# Designing a nanobody against a Lactobacillales N-acetyltransferase

The target is an N-acetyltransferase from Lactobacillales.

Target sequence: MKIAMGLLSFISDFKDFDRLNKLCEKYQNEDNRALYLWKDEDTENFIGVIGVEFDDEDVLVRQIAVNPSFRHEGIAHKMLDAVQEINRKKSLMGTLELTSILTHWKEAPK

Starting nanobody, numbered sequentially rather than by an antibody scheme: EVQLVESGGGLVQPGGSLRLSCAASGRTSGVKAMGWYRQAPGKGRELVAGIIAYTGNTGYADSVKGRFTISRDNAKNTLYLQMNSLRPEDTAVYYCAFSPIIIIGLGGDDSDYWGQGTLVTVSS

Predicted complex (target, then binder):
């Protein structure tokens, strides 16, 4: 959880420790929520996190954070591809704040 | 706090079948995914198959698709791997893991709960 908290803190709303702790408690306590960590194969560093909420037909992406040092390498799209692959039977949806990222991801060549 | 015990490994001929079991004890609340990993001699540990706890969605490594089936029995807190059409390259130590956070990229993480492993040898 500490590695995930570090990555989530790149999101401005979660630079506040009380909000970050409450978010992490939701992921620990709510069965329909999961965090995905992306571990870079070359460096073995954790470089990204996606937080999701599962629904009957959708996976709602609530958080995306990428280590700023890696944000220019299409890492967010690679992470979304991996989450979609794991959840083949469901559609990935985003919160309002993430609409641009999800739209660009859906329109990108596969 | 979660303890995992694998069983069902052994020696089997090519084309044969084995069923691995992973019995979990202790508190499994907060586990988000469960999976089987394997490590062949001199190689890195790789994910073989996984289940998302909430949805029941399964995933497989390309090398085992169509031959291996992951399943679970929630009442018994037991994870299974049915291995059919076994090949010599399937020879490895097989580990089960229960994950509070789902890690993408490499073969598991130290923050997961791990069993001790069970050896599968596929040889004539």

Every structure and binding outcome here comes from computation, and none has been measured in an experiment.

## CDR2 and the start of CDR3

Q: What does the binder swap Asn57Tyr do in CDR2?

A: It is predicted to leave binding about the same. Asn57 only grazes the target's Ile86, Asn87, Lys89 and Lys90, while the larger tyrosine settles against Lys89 to no clear benefit. The starting design remains the template, the best design so far, from which the next mutant is made.

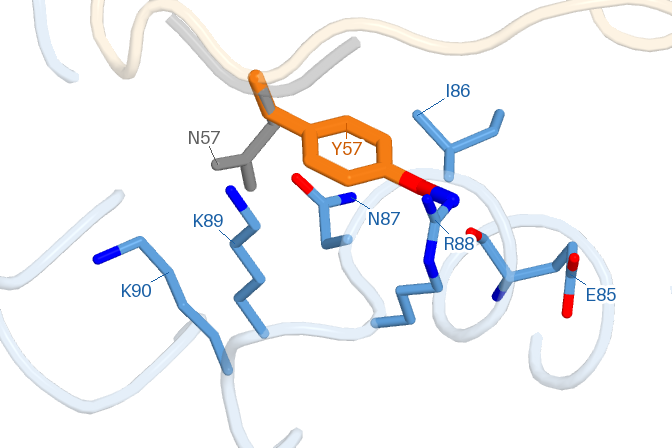
Asn57Tyr beside target residues Glu85 to Lys90, with the old side chain gray, the new one orange and the target's residues blue. Here and below, any dashes link polar atoms that lie close in one sampled model; the text goes by what most predictions agree on, which may be fewer bonds.

Q: What if Asn57Tyr comes with Pro100Leu and Ile101Glu in CDR3?

A: This mutant is predicted to boost binding, and all three swaps enter the template. Ile101 lay against the target's Met1, Leu35 and Leu37; glutamate keeps the Leu37 contact and hydrogen-bonds to the Met1 backbone. Tyr57 now meets target Asn87, Lys89 and Lys90, while position 100 has no lasting contact before or after. Elsewhere, binder Asp110 gains a salt bridge to target Lys39 and contact with Phe46. CDR3 may be better seated, but no single swap can take the credit.

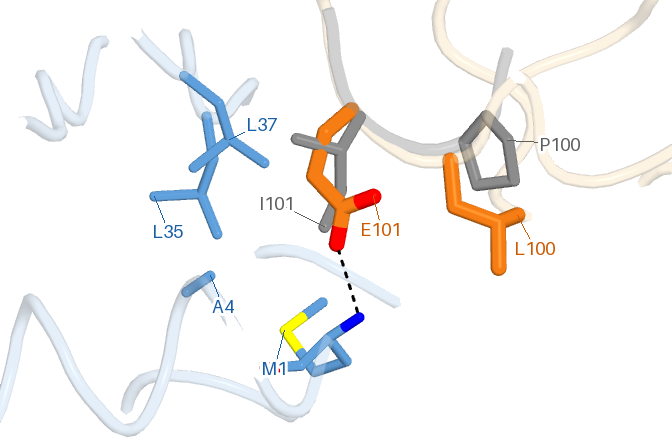
Ile101Glu and Pro100Leu, with target Met1, Ala4, Leu35 and Leu37.

Q: How do Ile52Val and Tyr54Leu fare in CDR2?

A: They are predicted to diminish binding sharply. In the template, Ile52 touches the target's Phe54 and Ile86, and binder Tyr54 lies against target Asp31, Asn32 and Phe54. Smaller side chains may cover this patch poorly, but the mutant cannot be placed reliably, so its contacts are unknown.

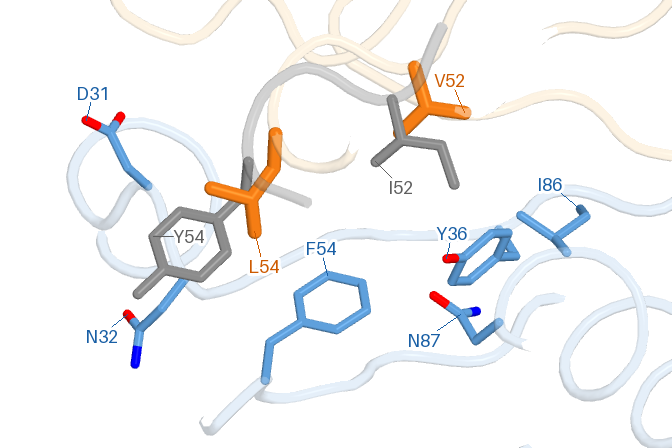
Ile52Val and Tyr54Leu near target Asp31, Asn32, Phe54 and Ile86.

Q: What about Tyr54Asp and Thr58His in CDR2, plus Ile104Asn in CDR3?

A: Diminished binding is predicted. Asp54 only brushes target Phe54, and His58 loses threonine's faint contact with target Arg88. Asn104 still hydrogen-bonds to the backbone of target Leu37 and Lys39, but gives up isoleucine's contacts with Tyr36 and Ala82. The nanobody also shifts, and its Lys32 trades bonds to target Tyr27 and Glu30 for one to Asp31. Lost hydrophobic contact is a plausible cause, though the swaps cannot be separated.

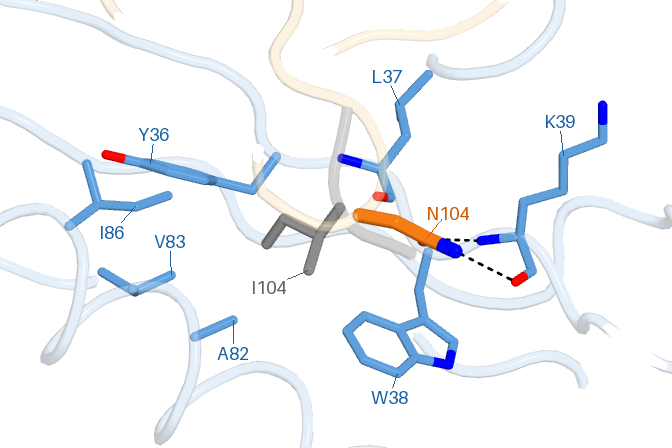
Ile104Asn among target Tyr36, Leu37, Trp38, Lys39 and Ala82.

## CDR3 beside the target's Trp38

Q: What happens with Gly105Pro in CDR3?

A: Proline is predicted to boost binding greatly, and it joins the template. Glycine only skimmed target Lys39, whereas the proline ring rests on Trp38. Next door, binder Leu106 moves from target Glu41 to Ile86, a more natural partner for a hydrophobic side chain. Proline also restricts the backbone, which may help hold the loop in its bound shape.

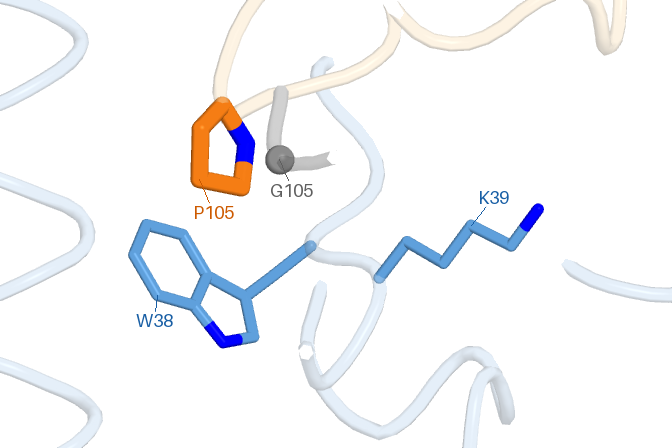
Gly105Pro beside target Trp38 and Lys39.

Q: How does the neighboring swap Ile104Tyr do?

A: It is predicted to diminish binding. Ile104 nestles among the target's Tyr36, Trp38, Met79 and Ala82, between a strand and a helix. Tyrosine keeps the backbone hydrogen bonds to Leu37 and Lys39 but loses Tyr36 and Met79, and binder Pro105 slips from target Trp38 to Lys39 and Glu41. The ring is probably too bulky for this niche.

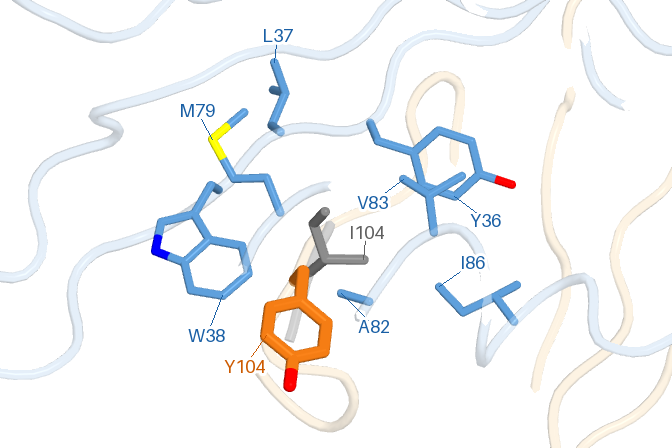
Ile104Tyr among target Tyr36, Trp38, Met79 and Ala82.

Q: And Ile104Leu together with Leu106Tyr?

A: Predicted binding holds about level, so the template stays. Leu104 preserves the backbone bonds and isoleucine's contacts apart from target Met79, and Tyr106 leans on target Ile86 as leucine did. Position 104 seems to tolerate a similarly sized aliphatic residue, at least in this pairing.

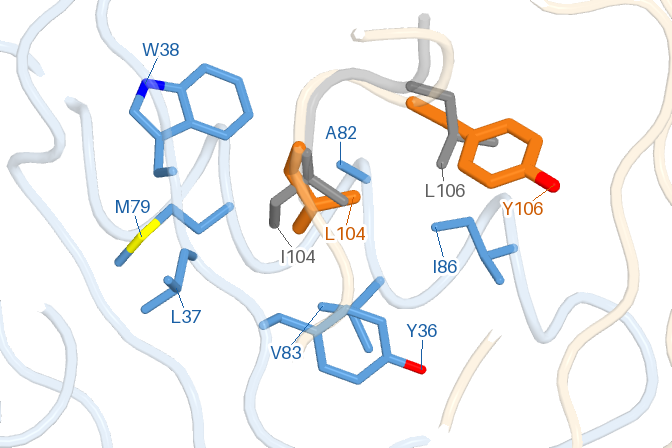
Ile104Leu and Leu106Tyr, with target Tyr36, Trp38, Met79, Ala82 and Ile86.

## Around the target's Tyr36 and Ile86

Q: What comes of Gly30Tyr in CDR1 with Ile102Met in CDR3?

A: The pair is predicted to diminish binding severely, and no trustworthy bound arrangement emerges. Gly30 had only a glancing contact with target Gln28. Ile102 paired its backbone with target Leu35 and Leu37 and laid its side chain on Tyr36. Tyrosine may crowd CDR1, or flexible methionine may support the strand pairing less well; either swap could be responsible.

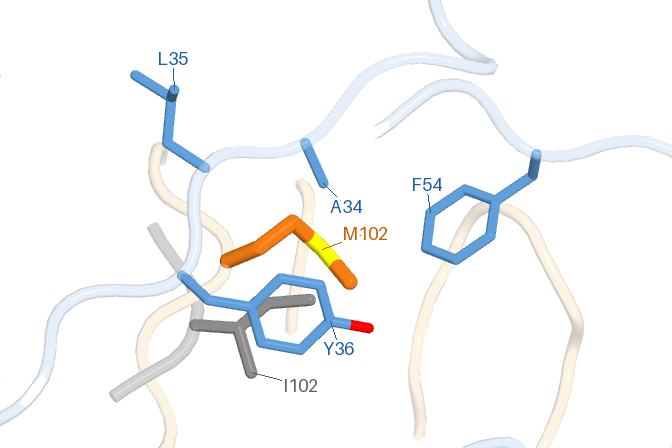
Ile102Met, overlaid on the template's pose, with target Ala34, Leu35, Tyr36 and Phe54.

Q: What does Tyr54His do in the binder's CDR2?

A: Histidine is predicted to diminish binding. It keeps contact with target Phe54 and makes hydrogen bonds to Tyr36 and Asn87, but leaves Asp31 and Asn32, which tyrosine covered. Nearby contacts rearrange, with binder Lys32 losing its bond to target Tyr27 and binder Leu106 leaving target Ile86. The new hydrogen bonds apparently do not make up for the larger ring's fit.

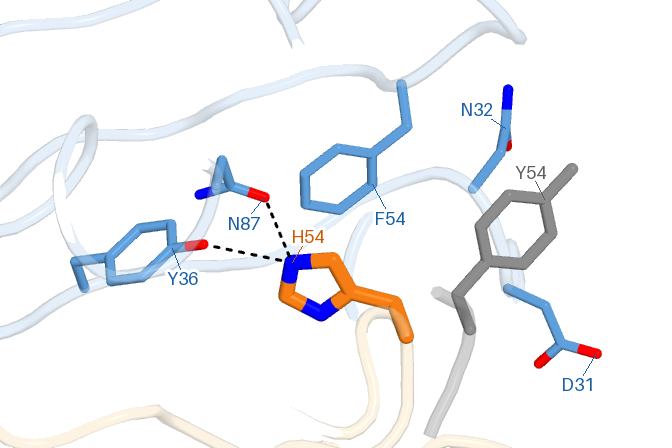
Tyr54His with target Asp31, Asn32, Tyr36, Phe54 and Asn87.

Q: What if Leu106Tyr is paired with Ser111Tyr in CDR3?

A: A boost in binding is predicted, and this mutant becomes the template. The contacts do not explain why. Tyr106 touches target Ile86 just as leucine did, position 111 has no stable target contact either way, and binder Ile52 loses its contact with Ile86. Leu106Tyr appeared earlier with a different partner, so neither swap is isolated.

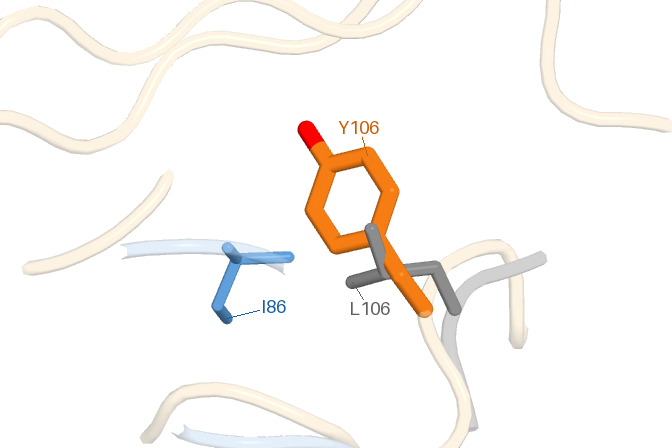
Leu106Tyr beside target Ile86.

## The target's N-terminus and loops

Q: How does Glu101Phe fare in CDR3?

A: The swap is predicted to diminish binding. Phenylalanine keeps glutamate's contacts with target Leu35 and Leu37 and also presses on Met1 and Ala4, but its side chain cannot hydrogen-bond to the Met1 backbone. That polar link may be worth more than added hydrophobic surface, although binder Tyr57 and Tyr106 also lose touch with target Ile86.

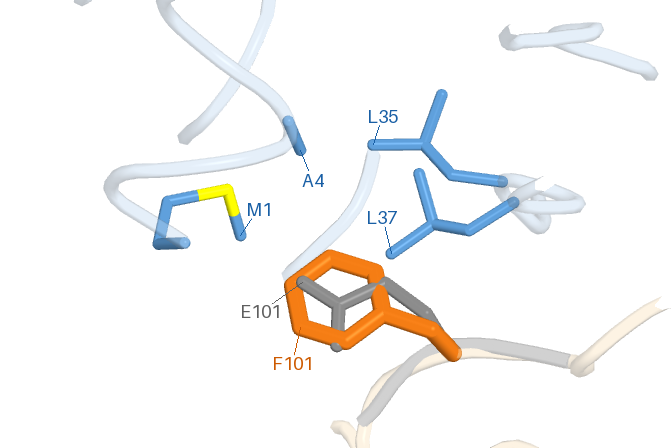
Glu101Phe with target Met1, Ala4, Leu35 and Leu37.

Q: What about Lys32Asn in CDR1 with Pro105Ile in CDR3?

A: These swaps are predicted to diminish binding drastically, leaving no dependable model of the complex. Lys32 donated hydrogen bonds to the backbone of target Tyr27, Glu30 and Arg33 and touched Ala34. Shorter, neutral asparagine is unlikely to do the same. The proline ring that sat on target Trp38 is gone too, so the blame cannot be assigned.

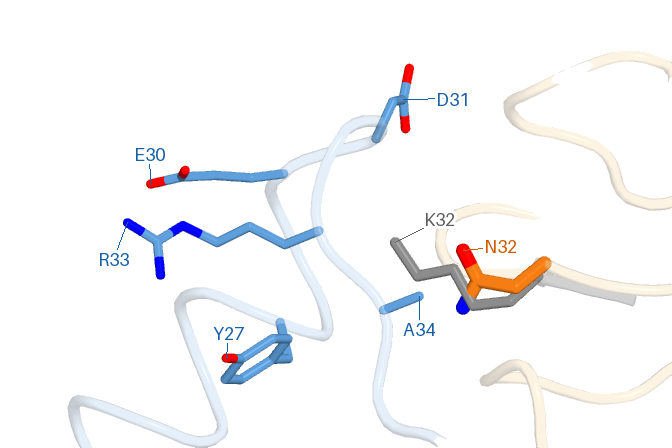
Lys32Asn, overlaid on the template's pose, with target Tyr27, Glu30, Arg33 and Ala34.

Q: What is the effect of Tyr57His in CDR2?

A: Predicted binding diminishes. Histidine keeps tyrosine's contact with target Ile86 and adds a hydrogen bond to its backbone, while binder Ile52 regains Ile86 and binder Tyr106 loses it. These changes offer no clear cause, but as at binder position 54, an extra hydrogen bond is no guarantee of improvement.

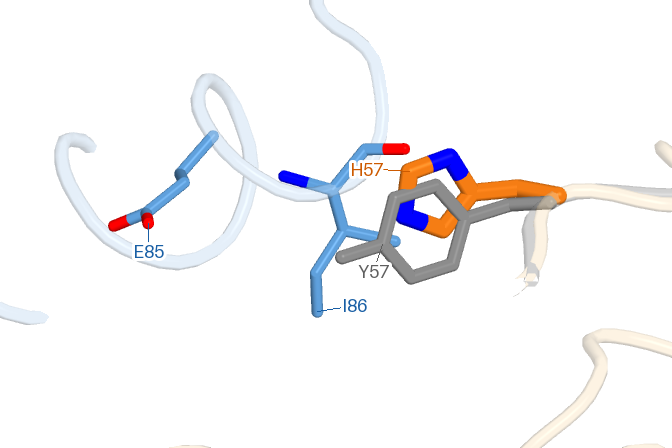
Tyr57His beside target Glu85 and Ile86.

## Along the target strand from Arg33 to Lys39

Q: What does Asp110Gln do in CDR3?

A: It is predicted to diminish binding steeply. Asp110 lies against target Lys39 and Phe46 and forms a salt bridge with the lysine. Neutral glutamine retains only the Phe46 contact. Since this swap comes alone, it strongly suggests that the charge pairing matters.

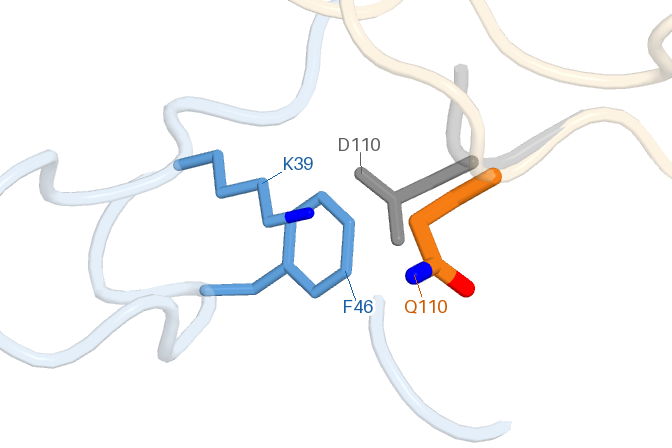
Asp110Gln with target Lys39 and Phe46.

Q: How about Ile103Met in the same loop?

A: Binding is predicted to diminish greatly. Methionine touches target Leu37 and Phe46 just as isoleucine does, yet binder Tyr106 leaves target Ile86 and binder Asp110 no longer sits snugly against target Lys39. Isoleucine branches close to the backbone and favors extended conformations, so it may be bracing the rest of the loop.

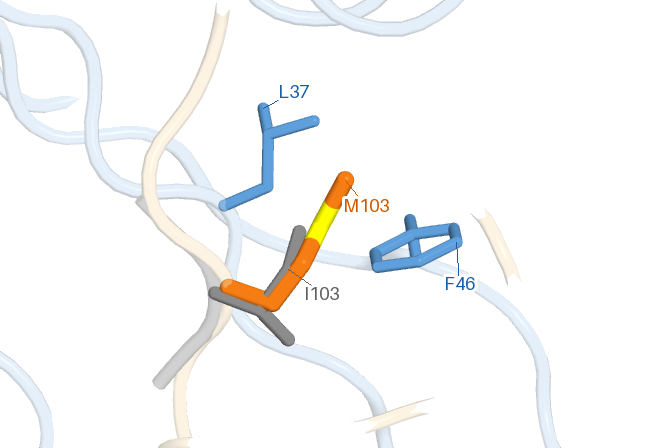
Ile103Met with target Leu37 and Phe46.

Q: What happens when CDR3 takes both Glu101Met and Ile102Val?

A: The combination is predicted to diminish binding by a wide margin. Met101 touches target Met1, Leu35 and Leu37 but lacks glutamate's hydrogen bond to Met1. Val102 keeps isoleucine's backbone pairing and its contact with target Tyr36. The missing bond echoes Glu101Phe, though the smaller valine may contribute as well.

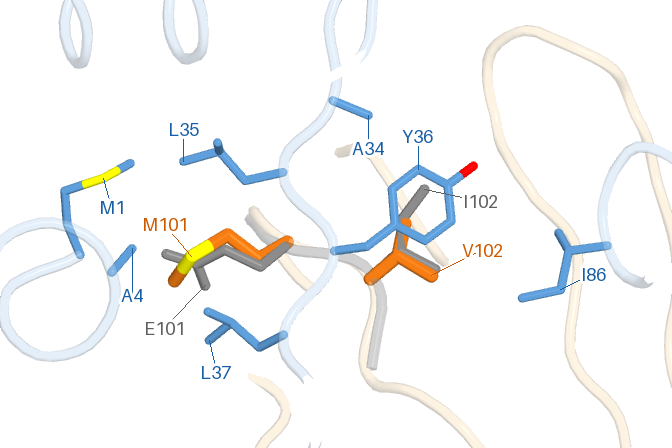
Glu101Met and Ile102Val, with target Met1, Leu35, Tyr36 and Leu37.

Q: What comes of Lys32Ser in CDR1 with Ile104Met and Pro105Leu in CDR3?

A: This mutant is predicted to diminish binding heavily, and its position on the target is uncertain. It replaces the lysine that reached the backbone of target Tyr27, Glu30 and Arg33, the isoleucine between strand and helix, and the proline on target Trp38. Any of these losses could matter.

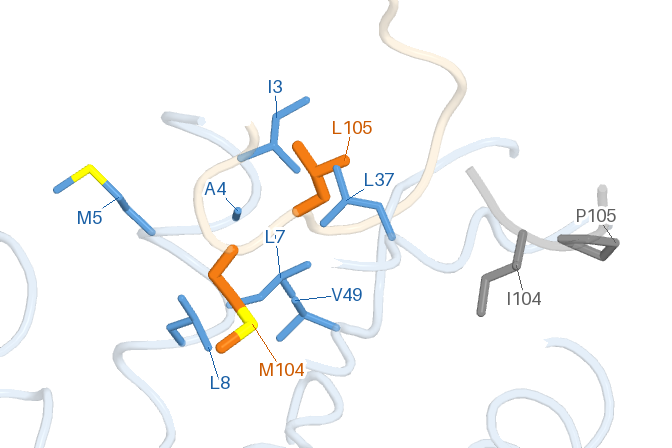
Ile104Met and Pro105Leu, overlaid on the template's pose, with target residues including Ile3, Met5, Leu8 and Leu37.

## What this target wants from a binder

The best design overall carries Asn57Tyr, Pro100Leu, Ile101Glu, Gly105Pro, Leu106Tyr and Ser111Tyr. Together they are predicted to boost binding greatly over the start, with a confidently modelled interface.

Final sequence: EVQLVESGGGLVQPGGSLRLSCAASGRTSGVKAMGWYRQAPGKGRELVAGIIAYTGYTGYADSVKGRFTISRDNAKNTLYLQMNSLRPEDTAVYYCAFSLEIIIPYGGDDYDYWGQGTLVTVSS

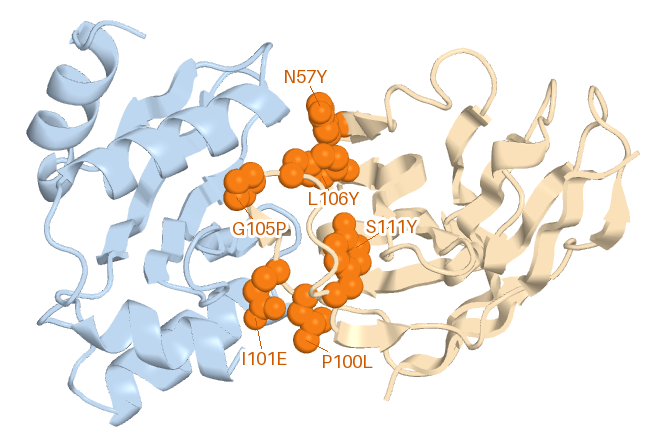
The whole final complex, with the target pale blue, the binder pale orange and side chains that differ from the start as orange spheres.

The predictions favor a CDR3 that pairs its backbone with the target strand at Leu35, Leu37 and Lys39. That stretch of the binder does best with isoleucine at 102 and 103, isoleucine or perhaps leucine at 104, and proline at 105 against target Trp38. Acidic residues flank it: Glu101 reaches the target's Met1 backbone, and Asp110 pairs with target Lys39.

Around this core, the models favor keeping binder Lys32 for its long reach to the target backbone, binder Tyr54 across target Asp31, Asn32 and Phe54, and tyrosines at 57 and 106 beside target Ile86. Binder Leu100 and Tyr111 come along with improvements, but their own roles are unresolved.

The predictions argue against removing the charge at 110, replacing Glu101 with a hydrophobic residue, or placing methionine at 103, tyrosine at 104, or histidine at 54 or 57. Shortening Lys32 also looks risky, although it is only tested alongside other swaps.